The binder covered a patch of the chemotaxis protein CheW formed mainly by beta strands, with a short helix and loops at its edges. Exposed isoleucines lay there among polar and charged side chains.

Target sequence: MCGRSGLKMANRQIIVFFLENKRYGVEIENVNDIYEKMESVRVPNTDEFIDGIINLRGDVVTLINLKKRLKVDRVKEEENIIICEMNKDKFGLTVDGIDGIIRLEKNENETPTDSGFIKGFIEKDGKQIIIIDLKKILTKN

Starting nanobody sequence: QVQLVESGGGLVQVGGSLRLSCVVSGSTSPGVLMGWYRQAPGKRREMVADILSSGLTDYAGSVKGRFTISRDNAKKTSYLQMNNVKPEDTGVYYCRLYFGGSYWGQGTQVTVSS

Here is the predicted structure of the unmutated complex.
Amino acid sequence: MCGRSGLKMANRQIIVFFLENKRYGVEIENVNDIYEKMESVRVPNTDEFIDGIINLRGDVVTLINLKKRLKVDRVKEEENIIICEMNKDKFGLTVDGIDGIIRLEKNENETPTDSGFIKGFIEKDGKQIIIIDLKKILTKN
Amino acid sequence: QVQLVESGGGLVQVGGSLRLSCVVSGSTSPGVLMGWYRQAPGKRREMVADILSSGLTDYAGSVKGRFTISRDNAKKTSYLQMNNVKPEDTGVYYCRLYFGGSYWGQGTQVTVSS
């Protein structure tokens, strides 16, 4: 059983990754694992932003090409897959590369936005990080 | 059912070295993040080092260049190599696994003596 008396949880940890030359982020609580790019099996009659499926330890996981989903130009090769889970739905995000983790205080605010797939921006060390709304990534417009 | 067991703590002289290990049991995955935190008496728990499943690492400024975190995903184990230890490194060291939530070990005492 987890949890110990007196322990303090990190307020927010964001996995930071690249799509082309821009930094994006997702909350670590929605991330199960990170892999190098692997071969996927294409599924006919799926949306154009679906790269295919992979088998992860017996689980069939759908890969969403995040640049295609966000309609970002695709010049650089996607080199990593971020495995995410929300409410029992496991899926993968194909991204260009992993930049690392940033840690934020709980009361550190992001600048919110009403733009489609983006829920806000965080500025740290002179770099802007675009925070992705994973719920909207999964849902159709 | 997920359990984290730290080992390797103890007494170490200033300037010496110590290696901590954390073995994860009860999980089907080695997790996206393994880490080490520490807590000295009267102080809040602080991050020491993190390592992603990709191998990317991050360190507290106070330990950069002296401590090295590593992980063996097949053995579901993380390691903290502590070199050139200082009195301020004294405390209880906790390992952390992040996989759908945070899991913590019970802690292992490290005491740096002069």
């Amino acid at each position: 059983m987890c949890g110990r008396s007196g322990l303090k949880m990190a307020n927010r940890q964001i996995i930071v990754f690249f799509l082309e030359n821009k930094r994006y982020g997702v909350e670590i609580e929605n991330v199960n694992d990170i892999y190098e790019k692997m071969e996927s099996v294409r599924v006919p009659n799926t949306d154009e932003f679906i790269d295919g499926i992979i088998n992860l330890r017996g689980d069939v996981v759908t890969l969403i090409n995040l640049k295609k989903r966000l309609k970002v130009d695709r010049v650089k090769e996607e080199e990593n897959i971020i495995i995410c889970e929300m409410n029992k739905d496991k899926f993968g995000l194909t991204v260009d590369g992993i930049d690392g983790i940033i840690r934020l205080e709980k009361n550190e605010n992001e600048t919110p936005t009403d733009s489609g797939f983006i829920k806000g921006f965080i500025e740290k060390d002179g770099k802007q990080i675009i925070i992705i709304d994973l719920k909207k990534i999964l849902t159709k417009n | 059912q997920v359990q984290l067991v730290e080992s390797g703590g103890g007494l170490v002289q200033v300037g010496g070295s110590l290696r901590l290990s954390c073995v994860v049991s009860g999980s089907t995955s080695p997790g996206v993040l393994m880490g080490w935190y520490r807590q000295a008496p009267g102080k809040r728990r602080e991050m020491v080092a993190d390592i992603l499943s990709s191998g990317l690492t991050d360190y507290a400024g106070s330990v950069k260049g002296r401590f090295t975190i590593s992980r063996d995903n097949a053995k579901k184990t993380s390691y903290l190599q502590m070199n050139n230890v200082k009195p301020e490194d004294t405390g209880v060291y906790y390992c952390r696994l992040y996989f759908g939530g945070s899991y913590w070990g019970q802690g292992t005492q490290v005491t740096v003596s002069s």

All structures and binding effects described here were computed, not measured. Numbering runs sequentially along each chain, without an antibody scheme. Substitutions were always in the binder, and each variant was built on and compared with the baseline, the best design up to that point.

## Variant 1

The variant combining proline 30 to leucine, aspartate 50 to arginine and tyrosine 98 to lysine had weaker predicted binding than the starting design. No reliable pose emerged. Binder Pro30 had grazed target Arg57, and binder Tyr98 had rested on target Ile28 and Glu29. Binder Asp50 had formed a salt bridge with target Arg103, so charge repulsion was a plausible cause.

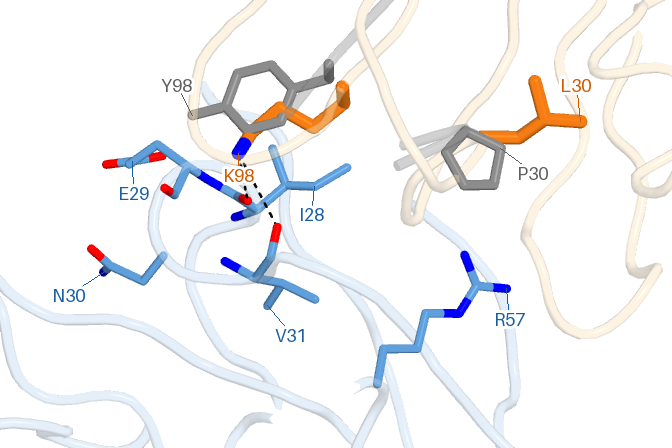
Tyrosine 98 to lysine and proline 30 to leucine near target Ile28, Glu29 and Arg57, with old side chains gray, new ones orange and target residues blue. Dashes in these pictures mark polar contacts in a single prediction; the description keeps to bonds found in a majority of the models.

## Variant 2

Predicted affinity fell with leucine 52 to aspartate and serine 53 to threonine. The complex could not be modelled confidently. In CDR2, Leu52 had packed against target Ile101, a poor partner for a carboxylate. Binder Ser53 had hydrogen-bonded to target Asp33 and the Ile34 backbone, where an added methyl might have been crowded.

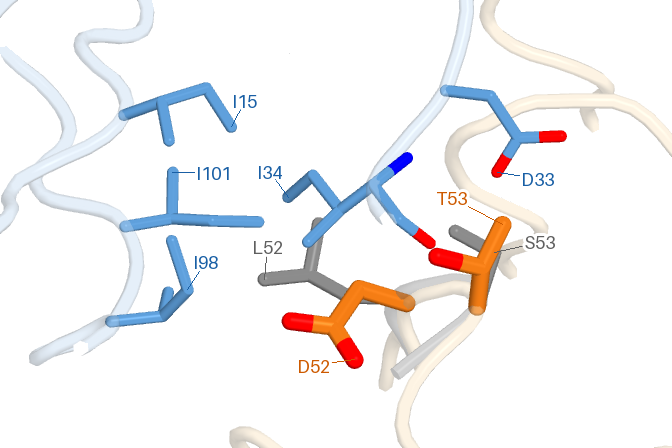
Leucine 52 to aspartate and serine 53 to threonine, overlaid on the earlier pose near target Asp33, Ile34 and Ile101.

## Variant 3

When valine 32 was changed to serine, the modelled complex was about as tight as before, though its pose was uncertain. In CDR1, Val32 had packed against target Ile28 and Val31 through Ile34, with a backbone hydrogen bond to target Asn32. Those contacts did not explain why serine was tolerated. Valine stayed.

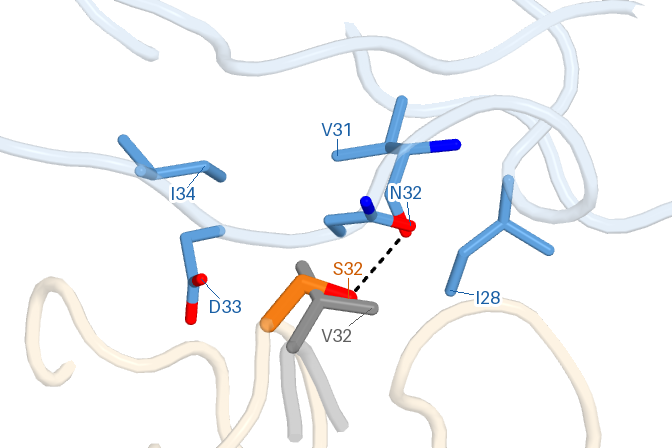
Valine 32 to serine beside target Ile28 and Val31 through Ile34.

## Variant 4

The serine 53 to isoleucine variant was predicted to bind more weakly than the baseline. It gave no dependable pose. Isoleucine adds branched bulk and has no hydroxyl, so it probably disrupted the hydrogen bonds to target Asp33 and Ile34.

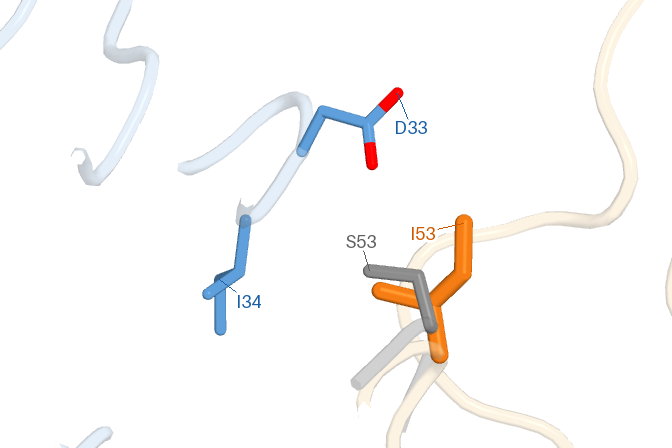
Serine 53 to isoleucine beside target Asp33 and Ile34.

## Variant 5

With serine 29 to tyrosine, leucine 56 to isoleucine and phenylalanine 99 to glycine, predicted affinity rose sharply, making this the baseline. Where serine had made little contact, binder Tyr29 packed on target Leu56 and Arg57 and hydrogen-bonded to target Asp59. Binder Ile56 kept its contact with target Ile98 and added target Gly100.

In CDR3, the ring that had lain on target Asn32 was gone, and the backbone of binder Gly100 bonded to that asparagine, perhaps using the freed space. Binder Tyr98 traded target Glu29 for Gln13. No single substitution could be credited.

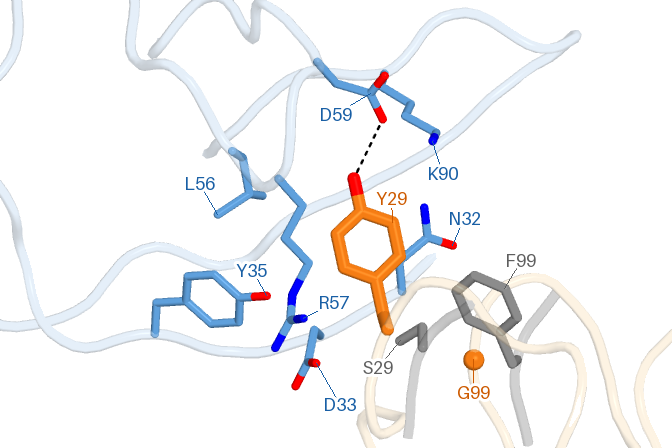
Serine 29 to tyrosine and phenylalanine 99 to glycine near target Asn32, Leu56, Arg57 and Asp59.

## Variant 6

When proline 30 to lysine and aspartate 58 to tryptophan were introduced, the predicted complex was much weaker. No pose was trustworthy. Tryptophan could not reproduce binder Asp58's salt bridge with target Arg103, and lysine put a positive charge where proline had brushed target Arg57. Either might have contributed.

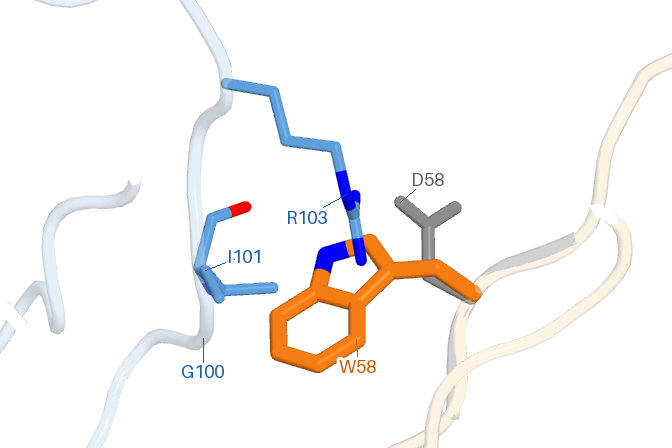
Aspartate 58 to tryptophan, overlaid on the earlier pose near target Ile101 and Arg103.

## Variant 7

The variant carrying aspartate 50 to glutamate and serine 53 to phenylalanine had far weaker computed binding. Its placement was unresolved. Glutamate preserved the charge facing target Arg103, so the likelier cause was a ring replacing the small hydrogen-bonding serine beside target Asp33.

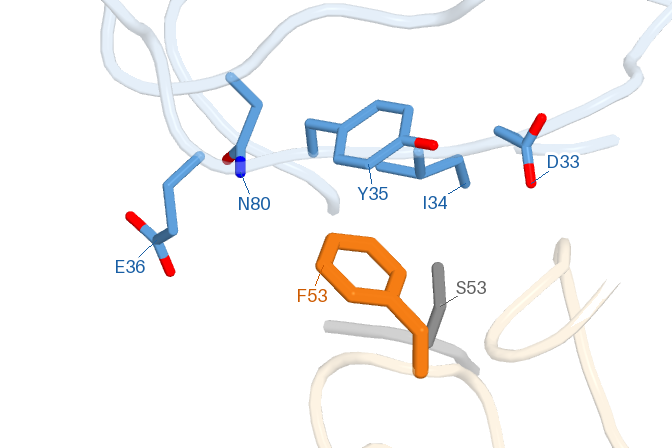
Serine 53 to phenylalanine near target Asp33, Ile34 and Tyr35.

## Variant 8

Predicted affinity went up with aspartate 50 to glutamate and serine 54 to threonine, and both were kept. Binder Glu50 maintained the salt bridge to target Arg103 and added a hydrogen bond to target Gln13. Binder Thr54 packed on target Ile34, which serine had only skimmed. Both slight extensions plausibly improved the fit, and the result pointed to Phe53 as the previous variant's problem.

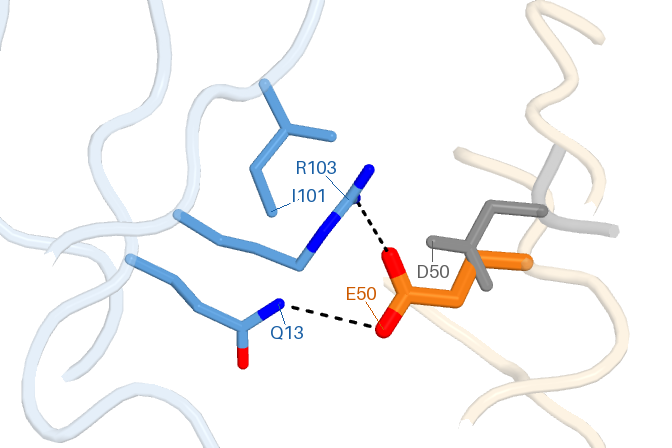
Aspartate 50 to glutamate near target Gln13, Ile101 and Arg103.

## Variant 9

When tyrosine 29 to valine and tyrosine 98 to leucine were introduced, the modelled complex weakened. Binder Val29 touched only target Arg57, giving up target Asn32, Asp33 and Leu56. Binder Leu98 still packed on target Ile28 but offered no polar group. The backbone bond from binder Gly31 to target Asp33 also disappeared, and the cause could not be isolated.

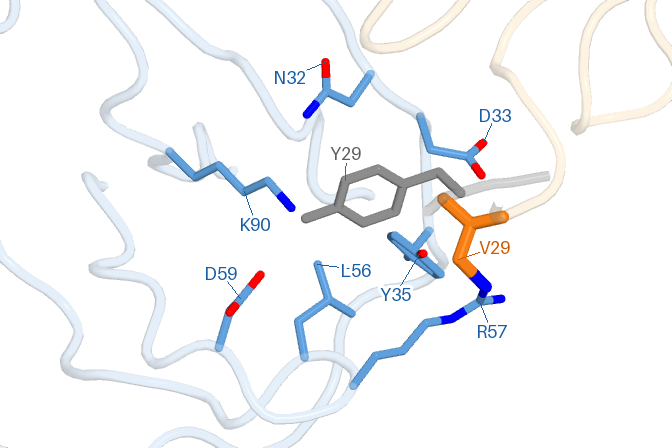
Tyrosine 29 to valine near target Asn32, Asp33, Leu56 and Arg57.

## Variant 10

The variant with tyrosine 29 to arginine and serine 53 to asparagine was expected to bind less well than the baseline. Binder Asn53 preserved serine's hydrogen bonds. Binder Arg29, however, sat against target Arg57, and binder Val32 lost its packing on target Ile28 and Val31. Repulsion between the arginines may have unsettled CDR1.

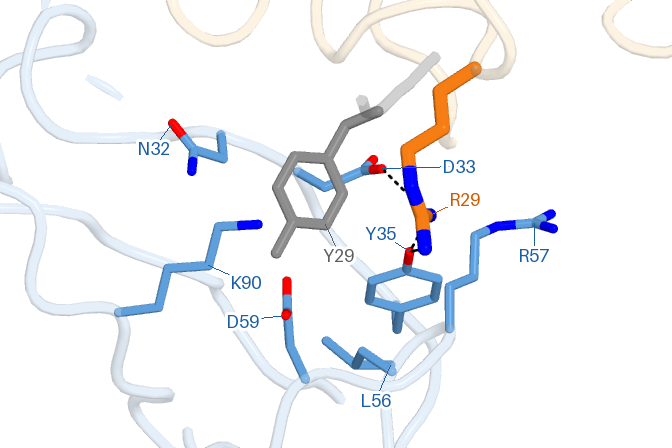
Tyrosine 29 to arginine near target Asp33, Leu56 and Arg57.

## Variant 11

Predicted affinity stayed about level with proline 30 to glutamine, glycine 31 to arginine and glycine 99 to serine, so the baseline stood. The pose shifted, and binder Gln30 gained packing on target Asn32, while binder Ser99 found no stable partner. Backbone bonds from binder positions 31 and 32 to target Asp33 and Asn32 were lost. Gains and losses may have cancelled.

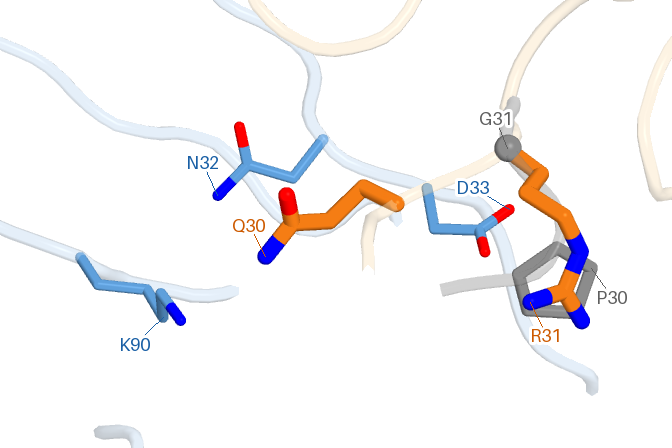
Proline 30 to glutamine and glycine 31 to arginine near target Asn32 and Asp33, with the old binder overlaid on the new pose.

## Variant 12

When serine 53 was changed to tyrosine, the predicted complex was far weaker. No credible pose was found. Tyrosine has a hydroxyl, but at the end of a large ring, probably too far out to make serine's bonds to target Asp33 and Ile34.

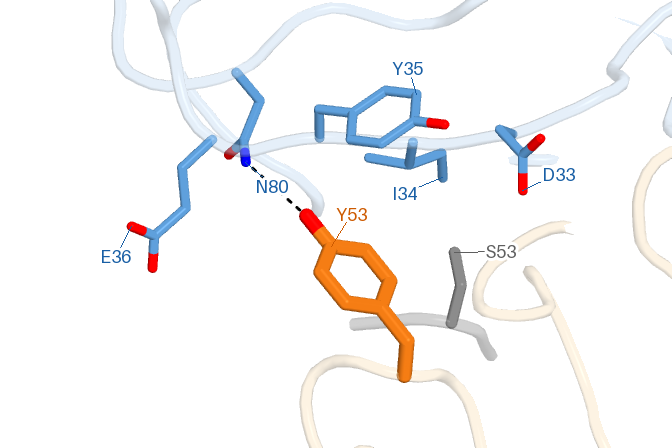
Serine 53 to tyrosine near target Asp33, Ile34 and Tyr35.

## Variant 13

The tyrosine 98 to lysine variant had stronger predicted binding and became the baseline. Lysine kept the packing on target Ile28 and added a hydrogen bond to target Gln13. A flexible carbon chain with a polar tip apparently suited this mixed surface, which suggested that the other substitutions had caused the loss in variant 1.

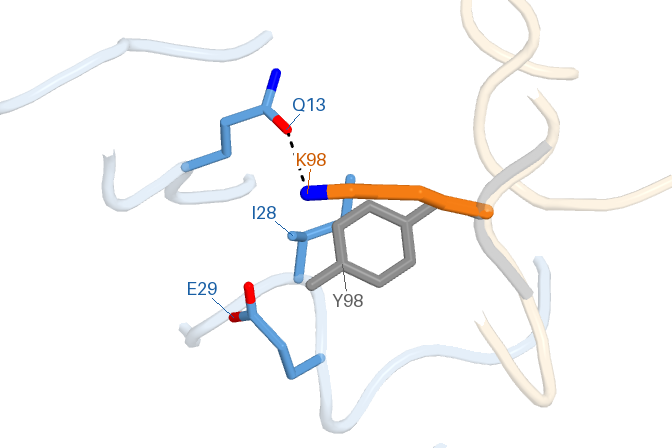
Tyrosine 98 to lysine near target Gln13, Ile28 and Glu29.

## Variant 14

Predicted affinity dropped steeply with threonine 28 to glutamate and leucine 52 to tyrosine. Binder Glu28 formed a salt bridge with target Lys90, but lay near the like-charged target Asp59 and lost a backbone bond to target Arg57. Binder Tyr52 exchanged target Ile15 and Gly100 for Ile101, and binder Ile56 left target Ile98. Repulsion and excess bulk were both possible causes.

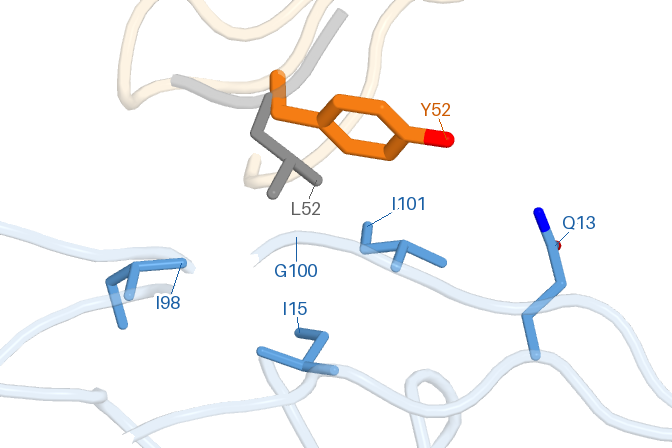
Leucine 52 to tyrosine near target Ile15, Gly100 and Ile101.

## Variant 15

When tyrosine 29 to serine and glycine 99 to asparagine were introduced, the computed complex was tighter, and both were carried forward. Binder Ser29 gave up the ring's packing, Asn99 only grazed target Val31 and Asn32, and binder Leu52 regained target Ile101. The contacts did not readily explain the gain, but the tyrosine was evidently dispensable.

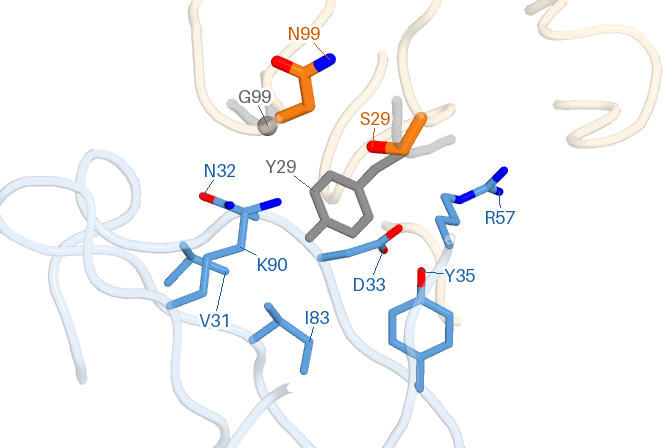
Tyrosine 29 to serine and glycine 99 to asparagine near target Val31, Asn32 and Arg57.

## Variant 16

The variant pairing isoleucine 56 to threonine with asparagine 99 to isoleucine had much weaker predicted binding. Binder Thr56 lost the packing on target Ile98 and Gly100, and binder Thr54 also left that isoleucine. Binder Ile99 made little contact. The lost hydrophobic cover probably outweighed new backbone bonds to target Asn32 and Asp33.

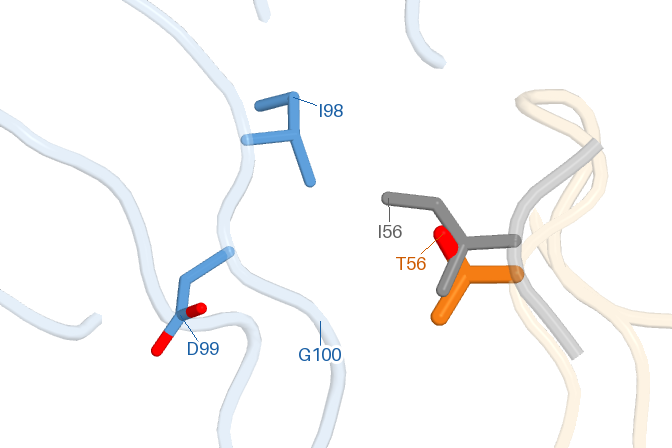
Isoleucine 56 to threonine beside target Ile98, Asp99 and Gly100.

## Variant 17

Predicted affinity fell heavily with leucine 33 to tyrosine, aspartate 58 to leucine and asparagine 99 to leucine. Binder Tyr33 packed on target Ile101 in place of Ile28, and binder Val32 lost its hold on target Ile28 and Asn32. Binder positions 58 and 99 were marginal contacts before and after, so the ring displacing CDR1 was a plausible explanation.

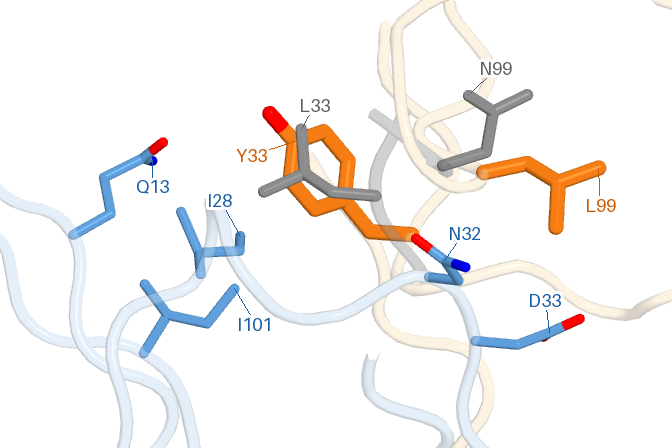
Leucine 33 to tyrosine and asparagine 99 to leucine near target Ile28, Asn32 and Ile101.

## Variant 18

When glutamate 50 to aspartate and asparagine 99 to arginine were introduced, the modelled complex was weaker. Binder Asp50 still bonded to target Gln13 but lost the salt bridge to target Arg103, while binder Arg99 hardly engaged. Aspartate had made that bridge in the starting design, so it perhaps lacked the length to serve both partners.

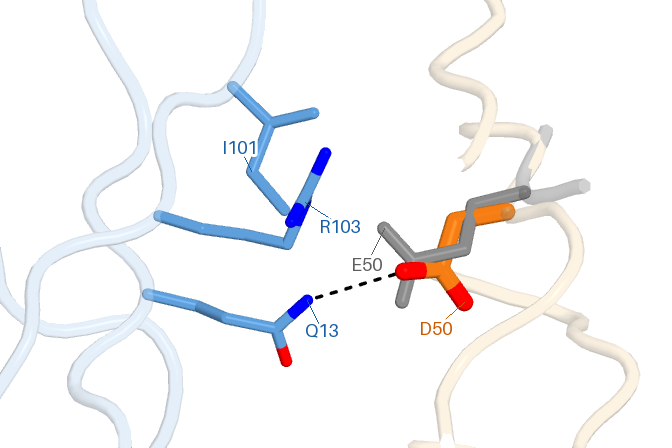
Glutamate 50 to aspartate near target Gln13, Ile101 and Arg103.

## The final design and what the target favored

Variant 15 was the best overall, with a confidently modelled interface and far stronger predicted binding than the start. It differed from the start by Glu50, Thr54, Ile56, Lys98 and Asn99.

Final sequence: QVQLVESGGGLVQVGGSLRLSCVVSGSTSPGVLMGWYRQAPGKRREMVAEILSTGITDYAGSVKGRFTISRDNAKKTSYLQMNNVKPEDTGVYYCRLKNGGSYWGQGTQVTVSS

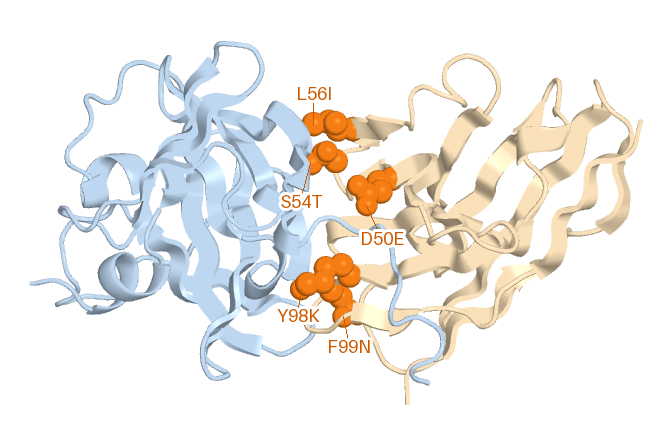
The final complex, with the target pale blue, the binder pale orange and side chains differing from the start as orange spheres.

The predictions favored aliphatic side chains over the target's isoleucines: binder Leu33 on Ile28, Leu52 on Ile15 and Ile101, and Ile56 on Ile98, supported by Thr54. Binder Val32 anchored CDR1 along target Asn32, although serine there was about neutral.

At the polar sites, they favored binder Glu50 spanning target Gln13 and Arg103, and a small serine at position 53 bonding to target Asp33 and Ile34. They also preferred lysine at position 98, which in the final model packed on target Ile28 and Glu29 and bonded to the target backbone.

Bulky or hydrophobic residues at binder position 53 were the clearest thing to avoid. Evidence from combined substitutions also argued against rings at positions 33 and 52, a charge at 52, threonine at 56, and positive charges facing target Arg57 or Arg103.